The target, a Mycobacterium tuberculosis acyl-CoA dehydrogenase C-terminal domain-containing protein: QMCIRDRALTDVQGMAAALTGYLMAAQQDVTSLYKVGLGSVRFLMSVGDLIIGWLLQRQAAVAVAALDAGATGDERSFYEGKVAVASFFAKNFLPLLTSTREVIETLDNDIMELDEAAF

The starting 70-residue minibinder: SPREKLLEDAFKLLDKLKEPFEAVDDDIGSLLREKSGKDPSEKKLSPISFPLDTDDAFRQIKRRAIFYLS

Predicted structure:
């Protein structure tokens, strides 16, 4: 899970760098601004999942400490749930950020160059 | 509570990240309208603006955070 969250952070940093590059390039070619628009929502959603995954890990660390301290009954079940959800999110959602980064890094403007009649 | 504080801090960070993207959407629309009206022989720019729906994205992020962190 440490490796998964570290990769997710690297992926979001890569997305931000790509979008910044497209924004800077717009001074030379204004159509590069299209790529910022095409990638921004997916970047925002990715930052959201990175933050959620990070916060879940912090909750899980607290939960592990309470379980190690001997939590029982309903309290134990609660903390076990926190650990399980954090693991689930990291395994099921954070790896997807790598493919999102690849898409953002390779954006083209083909969809923006279609004639209005195609819509 | 510490969980409520954590969620509140996370949402403040997300609010700060949202604002630049909304400004970019306005800039894209303005630049496209200006550019397309100045060179009728140039075909590479479309009059279609690509709206950033950051409000919907932010709403989805908040729903996900409440679901998983609760």
């Amino acid at each position: 899970q440490m490796c998964i969250r570290d990769r997710a952070l690297t992926d979001v940093q890569g997305m931000a760098a790509a979008l910044t590059g497209y924004l800077m390039a717009a001074q030379q070619d204004v159509t590069s601004l299209y790529k910022v628009g095409l990638g921004s929502v997916r970047f925002l959603m990715s930052v959201g999942d990175l933050i959620i995954g990070w916060l879940l890990q912090r909750q899980a660390a607290v939960a592990v400490a309470a379980l190690d301290a001997g939590a029982t009954g309903d309290e134990r079940s609660f903390y076990e749930g926190k650990v399980a959800v954090a693991s689930f999110f990291a395994k099921n959602f954070l790896p997807l950020l790598t493919s999102t980064r690849e898409v953002i890094e390779t954006l083209d403007n083909d969809i923006m160059e279609l004639d209005e009649a195609a819509f | 509570s510490p969980r409520e504080k954590l969620l509140e801090d996370a949402f403040k960070l997300l609010d700060k990240l949202k604002e630049p993207f909304e400004a970019v959407d306005d800039d894209i629309g303005s630049l496209l309208r200006e550019k397309s009206g100045k060179d009728p022989s140039e075909k590479k720019l479309s009059p279609i603006s690509f709206p950033l729906d950051t409000d919907d994205a932010f709403r989805q992020i908040k729903r996900r955070a409440i679901f998983y962190l609760s």

The site was a largely hydrophobic, helical surface running from target Val30 to Gln59, flanked by Lys82, Phe88, Phe89 and Phe93 and by the terminal stretch from Met112 to Phe119. All structures were computed, and every judgment of binding came from a prediction, not an experiment. Each step made substitutions in the parent, the best binder up to that point, and was compared with it.

## Step 1: Leu31 and Asp53

In p.Leu31Val/p.Asp53Glu, the original helix 1 leucine lay against target Val30 and Leu33, while the loop aspartate grazed target Val41. Predicted binding was essentially unchanged, and the parent stayed. Both replacements kept those contacts, suggesting that a smaller branched side chain sufficed at position 31.

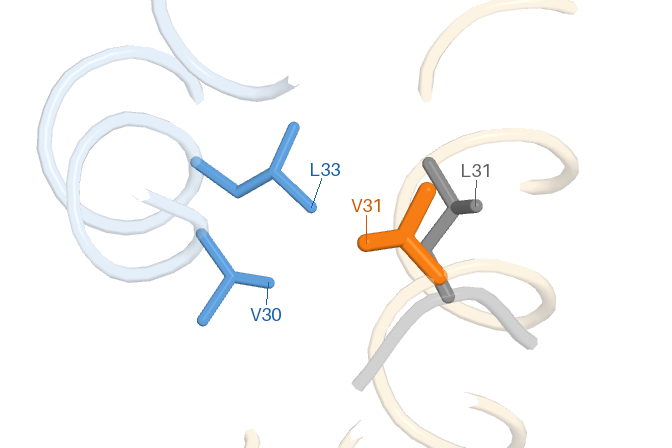
Close-up of p.Leu31Val by target Val30 and Leu33, with the old binder laid onto the new pose (old side chain gray, new orange, target blue). Each close-up shows one of several predicted models, with close polar atoms joined by dashes; the text goes by what most predictions agree on, which may be fewer bonds.

## Step 2: Ile28, Ile61 and Ser70

Next came p.Ile28Val/p.Ile61Thr/p.Ser70Pro. Ile28 had touched target Leu33, Ile61 had rested on target Leu44, Met45 and Gly48, and Ser70 had made a backbone hydrogen bond to target Lys82. The variant underperformed in silico and was dropped. It could not be placed reliably. A small, polar threonine may have suited the nonpolar patch poorly, but no substitution was isolated.

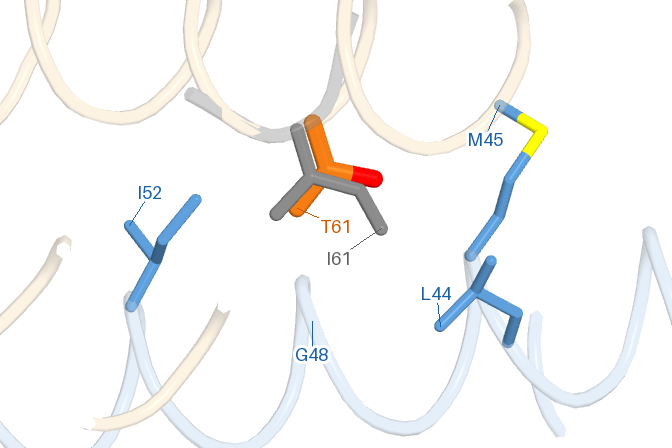
p.Ile61Thr with target Leu44, Met45, Gly48 and Ile52.

## Step 3: Leu32, Ala57 and Leu69

Before p.Leu32Phe/p.Ala57His/p.Leu69Lys, Leu32 met target Tyr34, and Ala57 brushed target Val41, Leu44 and Met45. Leu69 covered target Leu55 and Leu56, with backbone hydrogen bonds to target Gln59 and Lys82. Predicted affinity decreased, so the parent was kept. The pose was uncertain; crowding by the new rings or a charge against the leucines could have been responsible.

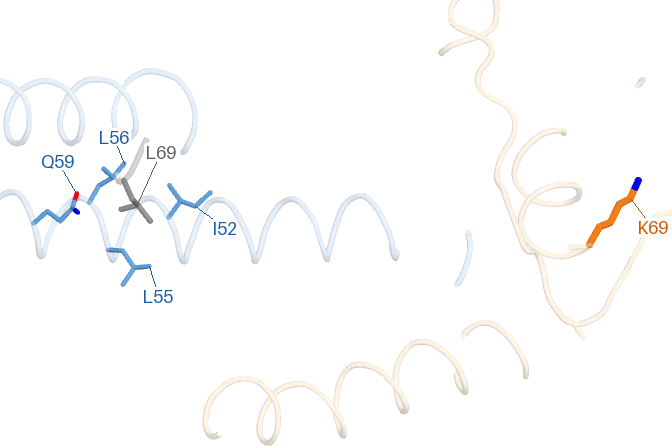
p.Leu69Lys laid onto the parent's pose, with target Ile52, Leu55, Leu56 and Gln59.

## Step 4: Tyr68

The substitution p.Tyr68Val replaced a helix 3 ring nestled among target Leu56, Phe88, Phe89 and Phe93. This binder was less likely to bind, by the model, and was discarded. No dependable pose emerged, probably because valine was too short to fill the aromatic pocket.

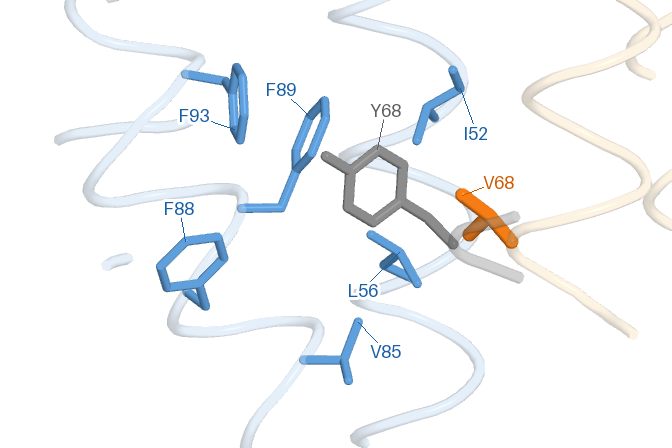
p.Tyr68Val with target Ile52, Leu56, Val85, Phe88, Phe89 and Phe93.

## Step 5: Pro47

With p.Pro47Thr, helix 2 changed at a residue that had leaned on target Glu116. Predicted binding improved, and the variant became the parent. Thr47 lay against target Phe119, and binder Ser41 now hydrogen-bonded to target Glu116. Removing proline's backbone constraint may have let this segment settle against the target's tail.

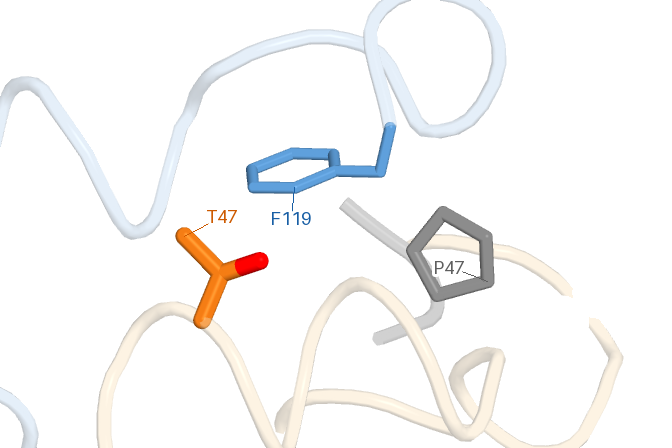
p.Pro47Thr by target Phe119, with the old binder laid onto the new pose.

## Step 6: Leu31 and Leu69

In p.Leu31Met/p.Leu69Ile, the first leucine had contacted target Val30 and Tyr34, and the second target Leu55, Leu56 and Gln59. Predicted affinity hardly moved, and the parent remained. Met31 additionally reached target Leu33, while Ile69 retained the leucine's partners and added a backbone hydrogen bond to target Lys82. Both positions apparently accepted similar aliphatic groups.

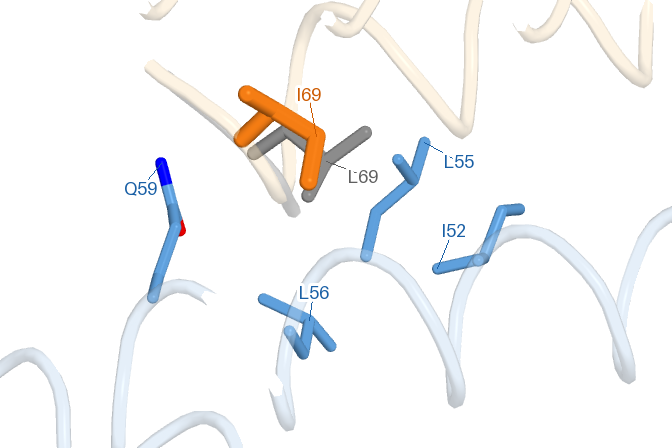
p.Leu69Ile with target Ile52, Leu55, Leu56 and Gln59.

## Step 7: Arg3 and Pro51

The pair p.Arg3Ile/p.Pro51Ile replaced a helix 1 arginine close to the like charge of target Lys82 and a helix 2 proline without a steady partner. The result was a large predicted gain, and both were carried forward. Ile3 packed against target Gln59, while Ile51 skimmed target Leu38, Val41 and Ile111. Relief of repulsion and removal of a helical proline were both plausible causes.

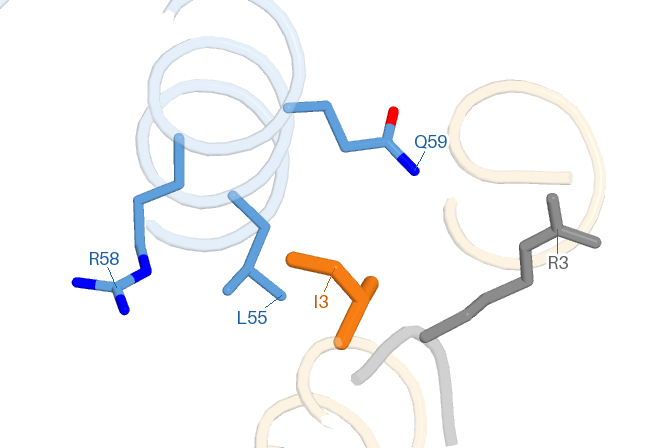
p.Arg3Ile by target Leu55, Arg58 and Gln59, with the old binder laid onto the new pose.

## Step 8: Lys44 and Leu69

Before p.Lys44Val/p.Leu69His, Lys44 in helix 2 hydrogen-bonded to the backbone of target Leu114 and lay along target Glu116 and Phe119; Leu69 sat on target Leu55 and Leu56. Predicted binding fell sharply, and neither was kept. There was no trustworthy pose. Valine lacked lysine's amino group and histidine was more polar than leucine, so either could have mattered.

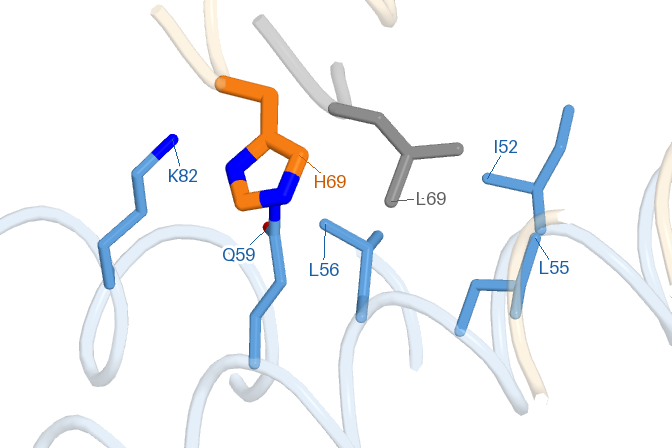
p.Leu69His laid onto the parent's pose, with target Ile52, Leu55, Leu56, Gln59 and Lys82.

## Step 9: Pro40

The substitution p.Pro40Ile altered a loop residue that only grazed target Glu116. The variant underperformed badly in silico and was set aside. Ile40 made the same marginal contact, which did not explain the result, although helix 1 lost packing against target Leu33, Leu44 and Ile51.

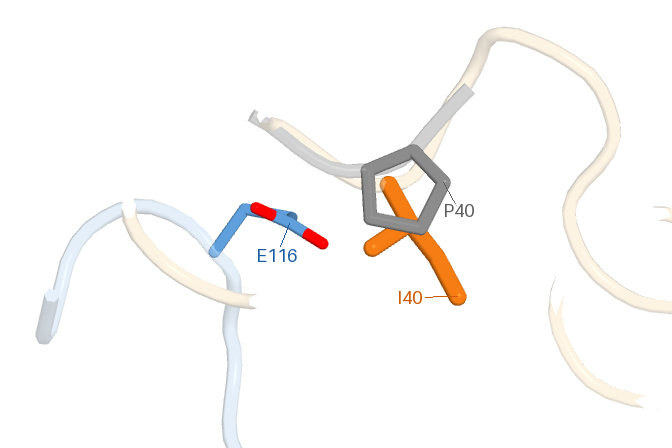
p.Pro40Ile with target Glu116.

## Step 10: Leu17, Pro40 and Phe50

In p.Leu17Ile/p.Pro40Ile/p.Phe50Leu, Leu17 of helix 1 had rested on target Phe43, Leu44 and Val47, Pro40 had brushed target Glu116, and Phe50 had no steady partner. Predicted affinity increased, making this the parent. Ile17 touched its partners only lightly, and positions 40 and 50 gained none. Elsewhere, binder Leu14 reached target Gly48, Thr54 reached target Val41, and Lys44 hydrogen-bonded to the backbone of target Met112. Since p.Pro40Ile alone had been a large predicted loss, its effect seemed to depend on its companions, perhaps through repacking.

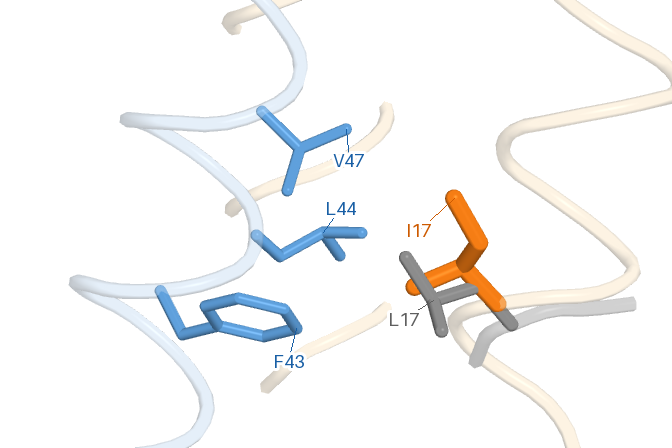
p.Leu17Ile with target Phe43, Leu44 and Val47.

## Step 11: Leu14 and Val24

Both sites of p.Leu14Ile/p.Val24Leu lay in helix 1, Leu14 against target Val47, Gly48 and Ile51, and Val24 against target Leu33 and Val36. The model rated the variant far less likely to bind, and the parent stood. Ile14 had no stable contact, Leu24 kept only target Val36, and binder Phe21 lost target Leu19 and Val36. The altered branching may have displaced the helix.

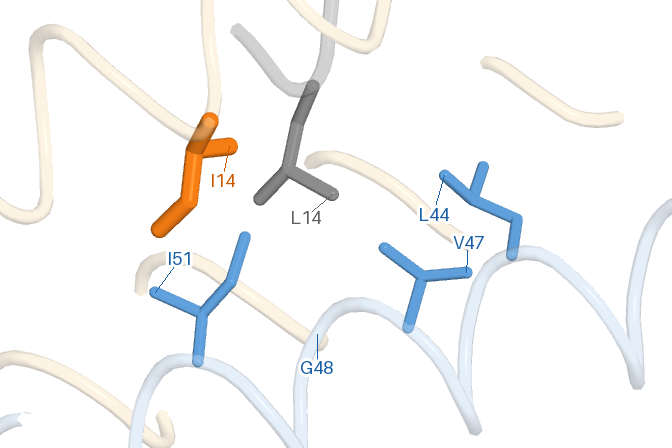
p.Leu14Ile with target Leu44, Val47, Gly48 and Ile51.

## Step 12: Thr47, Leu52 and Phe58

Before p.Thr47Ala/p.Leu52Glu/p.Phe58Leu, Thr47 met target Phe119, Leu52 covered target Gly37, and Phe58 skimmed target Leu44. Predicted binding was reduced, and the variant was dropped. All kept their partners, leaving the cause unclear, though a carboxylate may have been costly on the nonpolar surface around target Gly37.

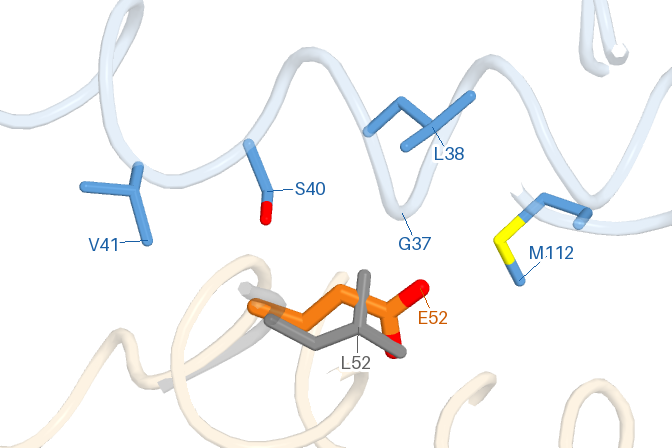
p.Leu52Glu with target Gly37, Leu38, Ser40, Val41 and Met112.

## Step 13: Ala10, Lys44 and Tyr68

In p.Ala10Leu/p.Lys44Leu/p.Tyr68Lys, the alanine had brushed target Ile51 and Leu55. Lys44 had formed a salt bridge with target Glu116 and hydrogen bonds to the backbone of target Met112 and Leu114, and Tyr68 had packed against target Leu56, Phe89 and Phe93. A large predicted loss left the parent in place. The pose was unreliable. Losing the lysine's polar bonds or the aromatic ring could account for this, as could added bulk at position 10.

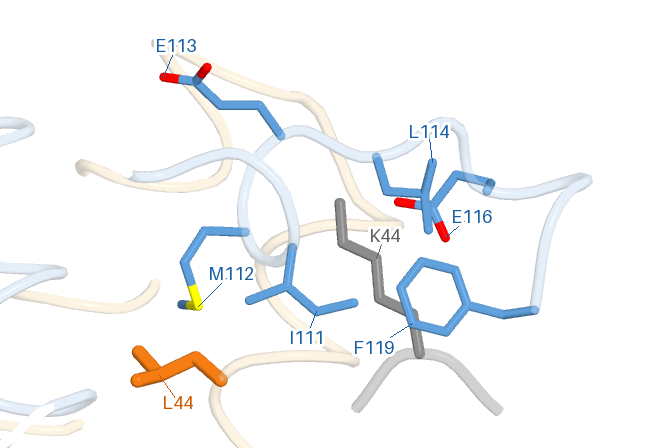
p.Lys44Leu laid onto the parent's pose, with target Ile111 to Leu114, Glu116 and Phe119.

## Step 14: Leu31 and Arg64

The pair p.Leu31Phe/p.Arg64Ala replaced a leucine touching target Val30 and Tyr34 and a helix 3 arginine salt-bridged to target Asp49. Predicted affinity decreased steeply, and neither was retained. Phe31 merely grazed target Tyr34, and Ala64 target Ile52. The missing ion pair and a poorly fitting ring could both have contributed.

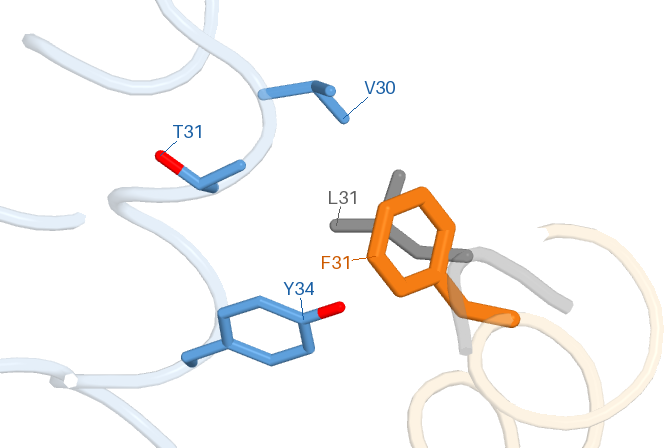
p.Leu31Phe with target Val30, Thr31 and Tyr34.

## Step 15: Arg64 to glutamate

On its own, p.Arg64Glu reversed the charge paired with target Asp49. Predicted binding was greatly reduced, so arginine stayed. Glu64 found no steady partner, presumably because an acid could not form the salt bridge and would be repelled by the aspartate.

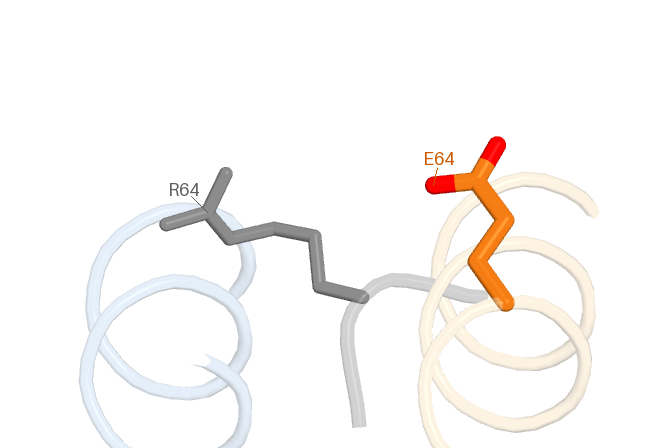
p.Arg64Glu, with the old binder laid onto the new pose and no target residue near enough to draw.

## Step 16: Arg64 to lysine

The substitution p.Arg64Lys placed a different base at the salt bridge to target Asp49. The variant performed about as well in silico, and the parent was retained. Lys64 preserved the bridge and packed against target Ile52, Phe89 and Phe93. Positive charge therefore seemed to matter more than which base supplied it.

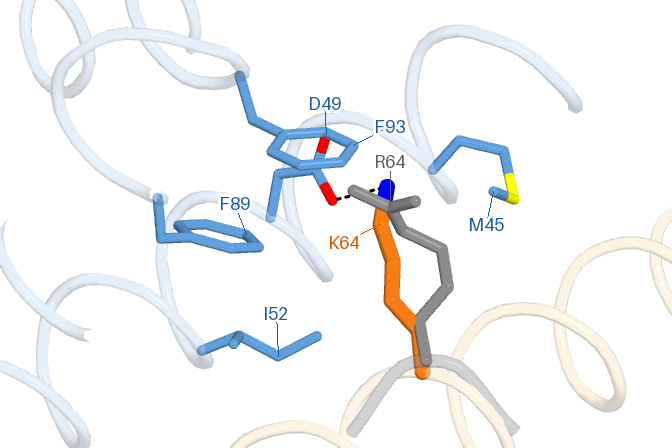
p.Arg64Lys with target Met45, Asp49, Ile52, Phe89 and Phe93.

## Step 17: Ser30

With p.Ser30Glu, helix 1 changed at a residue lacking steady target contact. Predicted binding was effectively unchanged, and serine stayed. Glu30 was likewise unengaged, which probably explained the tolerance for its charge.

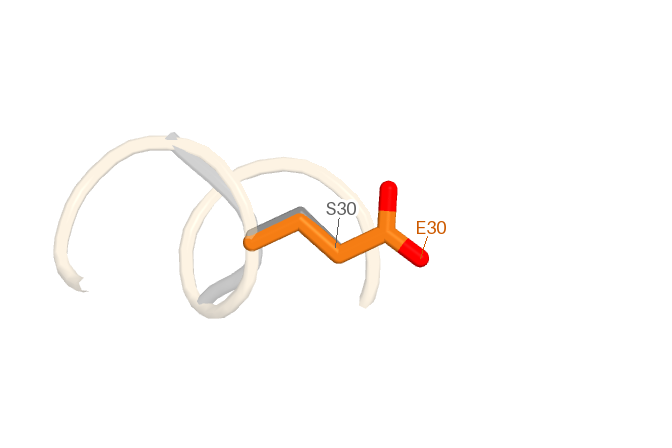
p.Ser30Glu, with no target residue near enough to draw.

## Step 18: Ile51, Leu52 and Arg64

Before p.Ile51Pro/p.Leu52Met/p.Arg64Lys, Ile51 skimmed target Leu38, Val41 and Ile111, Leu52 lay on target Gly37, and Arg64 paired with target Asp49. Predicted affinity dropped markedly, and the parent was kept. Pro51 remained peripheral, Met52 added target Leu38, and Lys64 held the bridge. Because lysine alone had been neutral, suspicion fell on positions 51 and 52, perhaps on proline's return to helix 2.

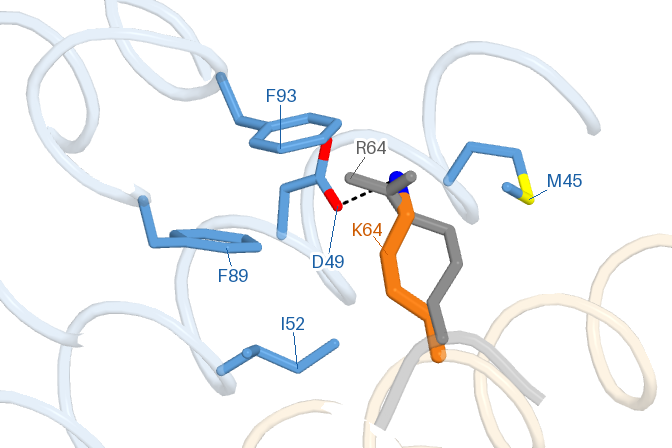
p.Arg64Lys with target Met45, Asp49, Ile52, Phe89 and Phe93.

## What the predictions favored

The best design came from step 10 and carried p.Arg3Ile/p.Leu17Ile/p.Pro40Ile/p.Pro47Thr/p.Phe50Leu/p.Pro51Ile. It far outperformed the start in silico, with a confidently predicted interface.

Its sequence: SPIEKLLEDAFKLLDKIKEPFEAVDDDIGSLLREKSGKDISEKKLSTISLILDTDDAFRQIKRRAIFYLS

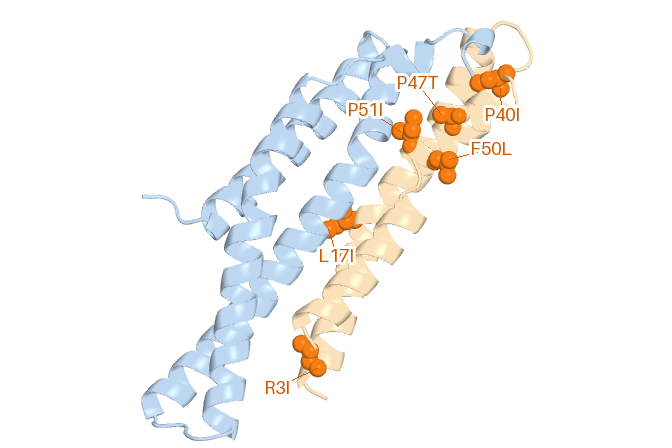
The final complex, with the target pale blue, the binder pale orange and side chains differing from the start as orange spheres.

The predictions favored broad hydrophobic coverage. Binder Leu14, Phe21, Val24 and Ile61 covered the target surface from Leu33 to Ile51, Tyr68 supplied a large ring by target Phe89 and Phe93, and Leu69 lay on target Leu55 and Leu56. Aliphatic alternatives were tolerated at binder positions 31 and 69. Positive charge was favored at position 64, opposite target Asp49, and probably at position 44, where lysine engaged target Glu116 and the nearby backbone. Threonine was preferred to proline at position 47, beside target Phe119.

The clearest things to avoid were an acid at binder position 64, a small side chain at 68, and isoleucine at 40 without its companion substitutions. Combined changes also cautioned, less firmly, against arginine at 3, proline at 51, polar groups at 52, 61 or 69, and altered branching at 14 and 24.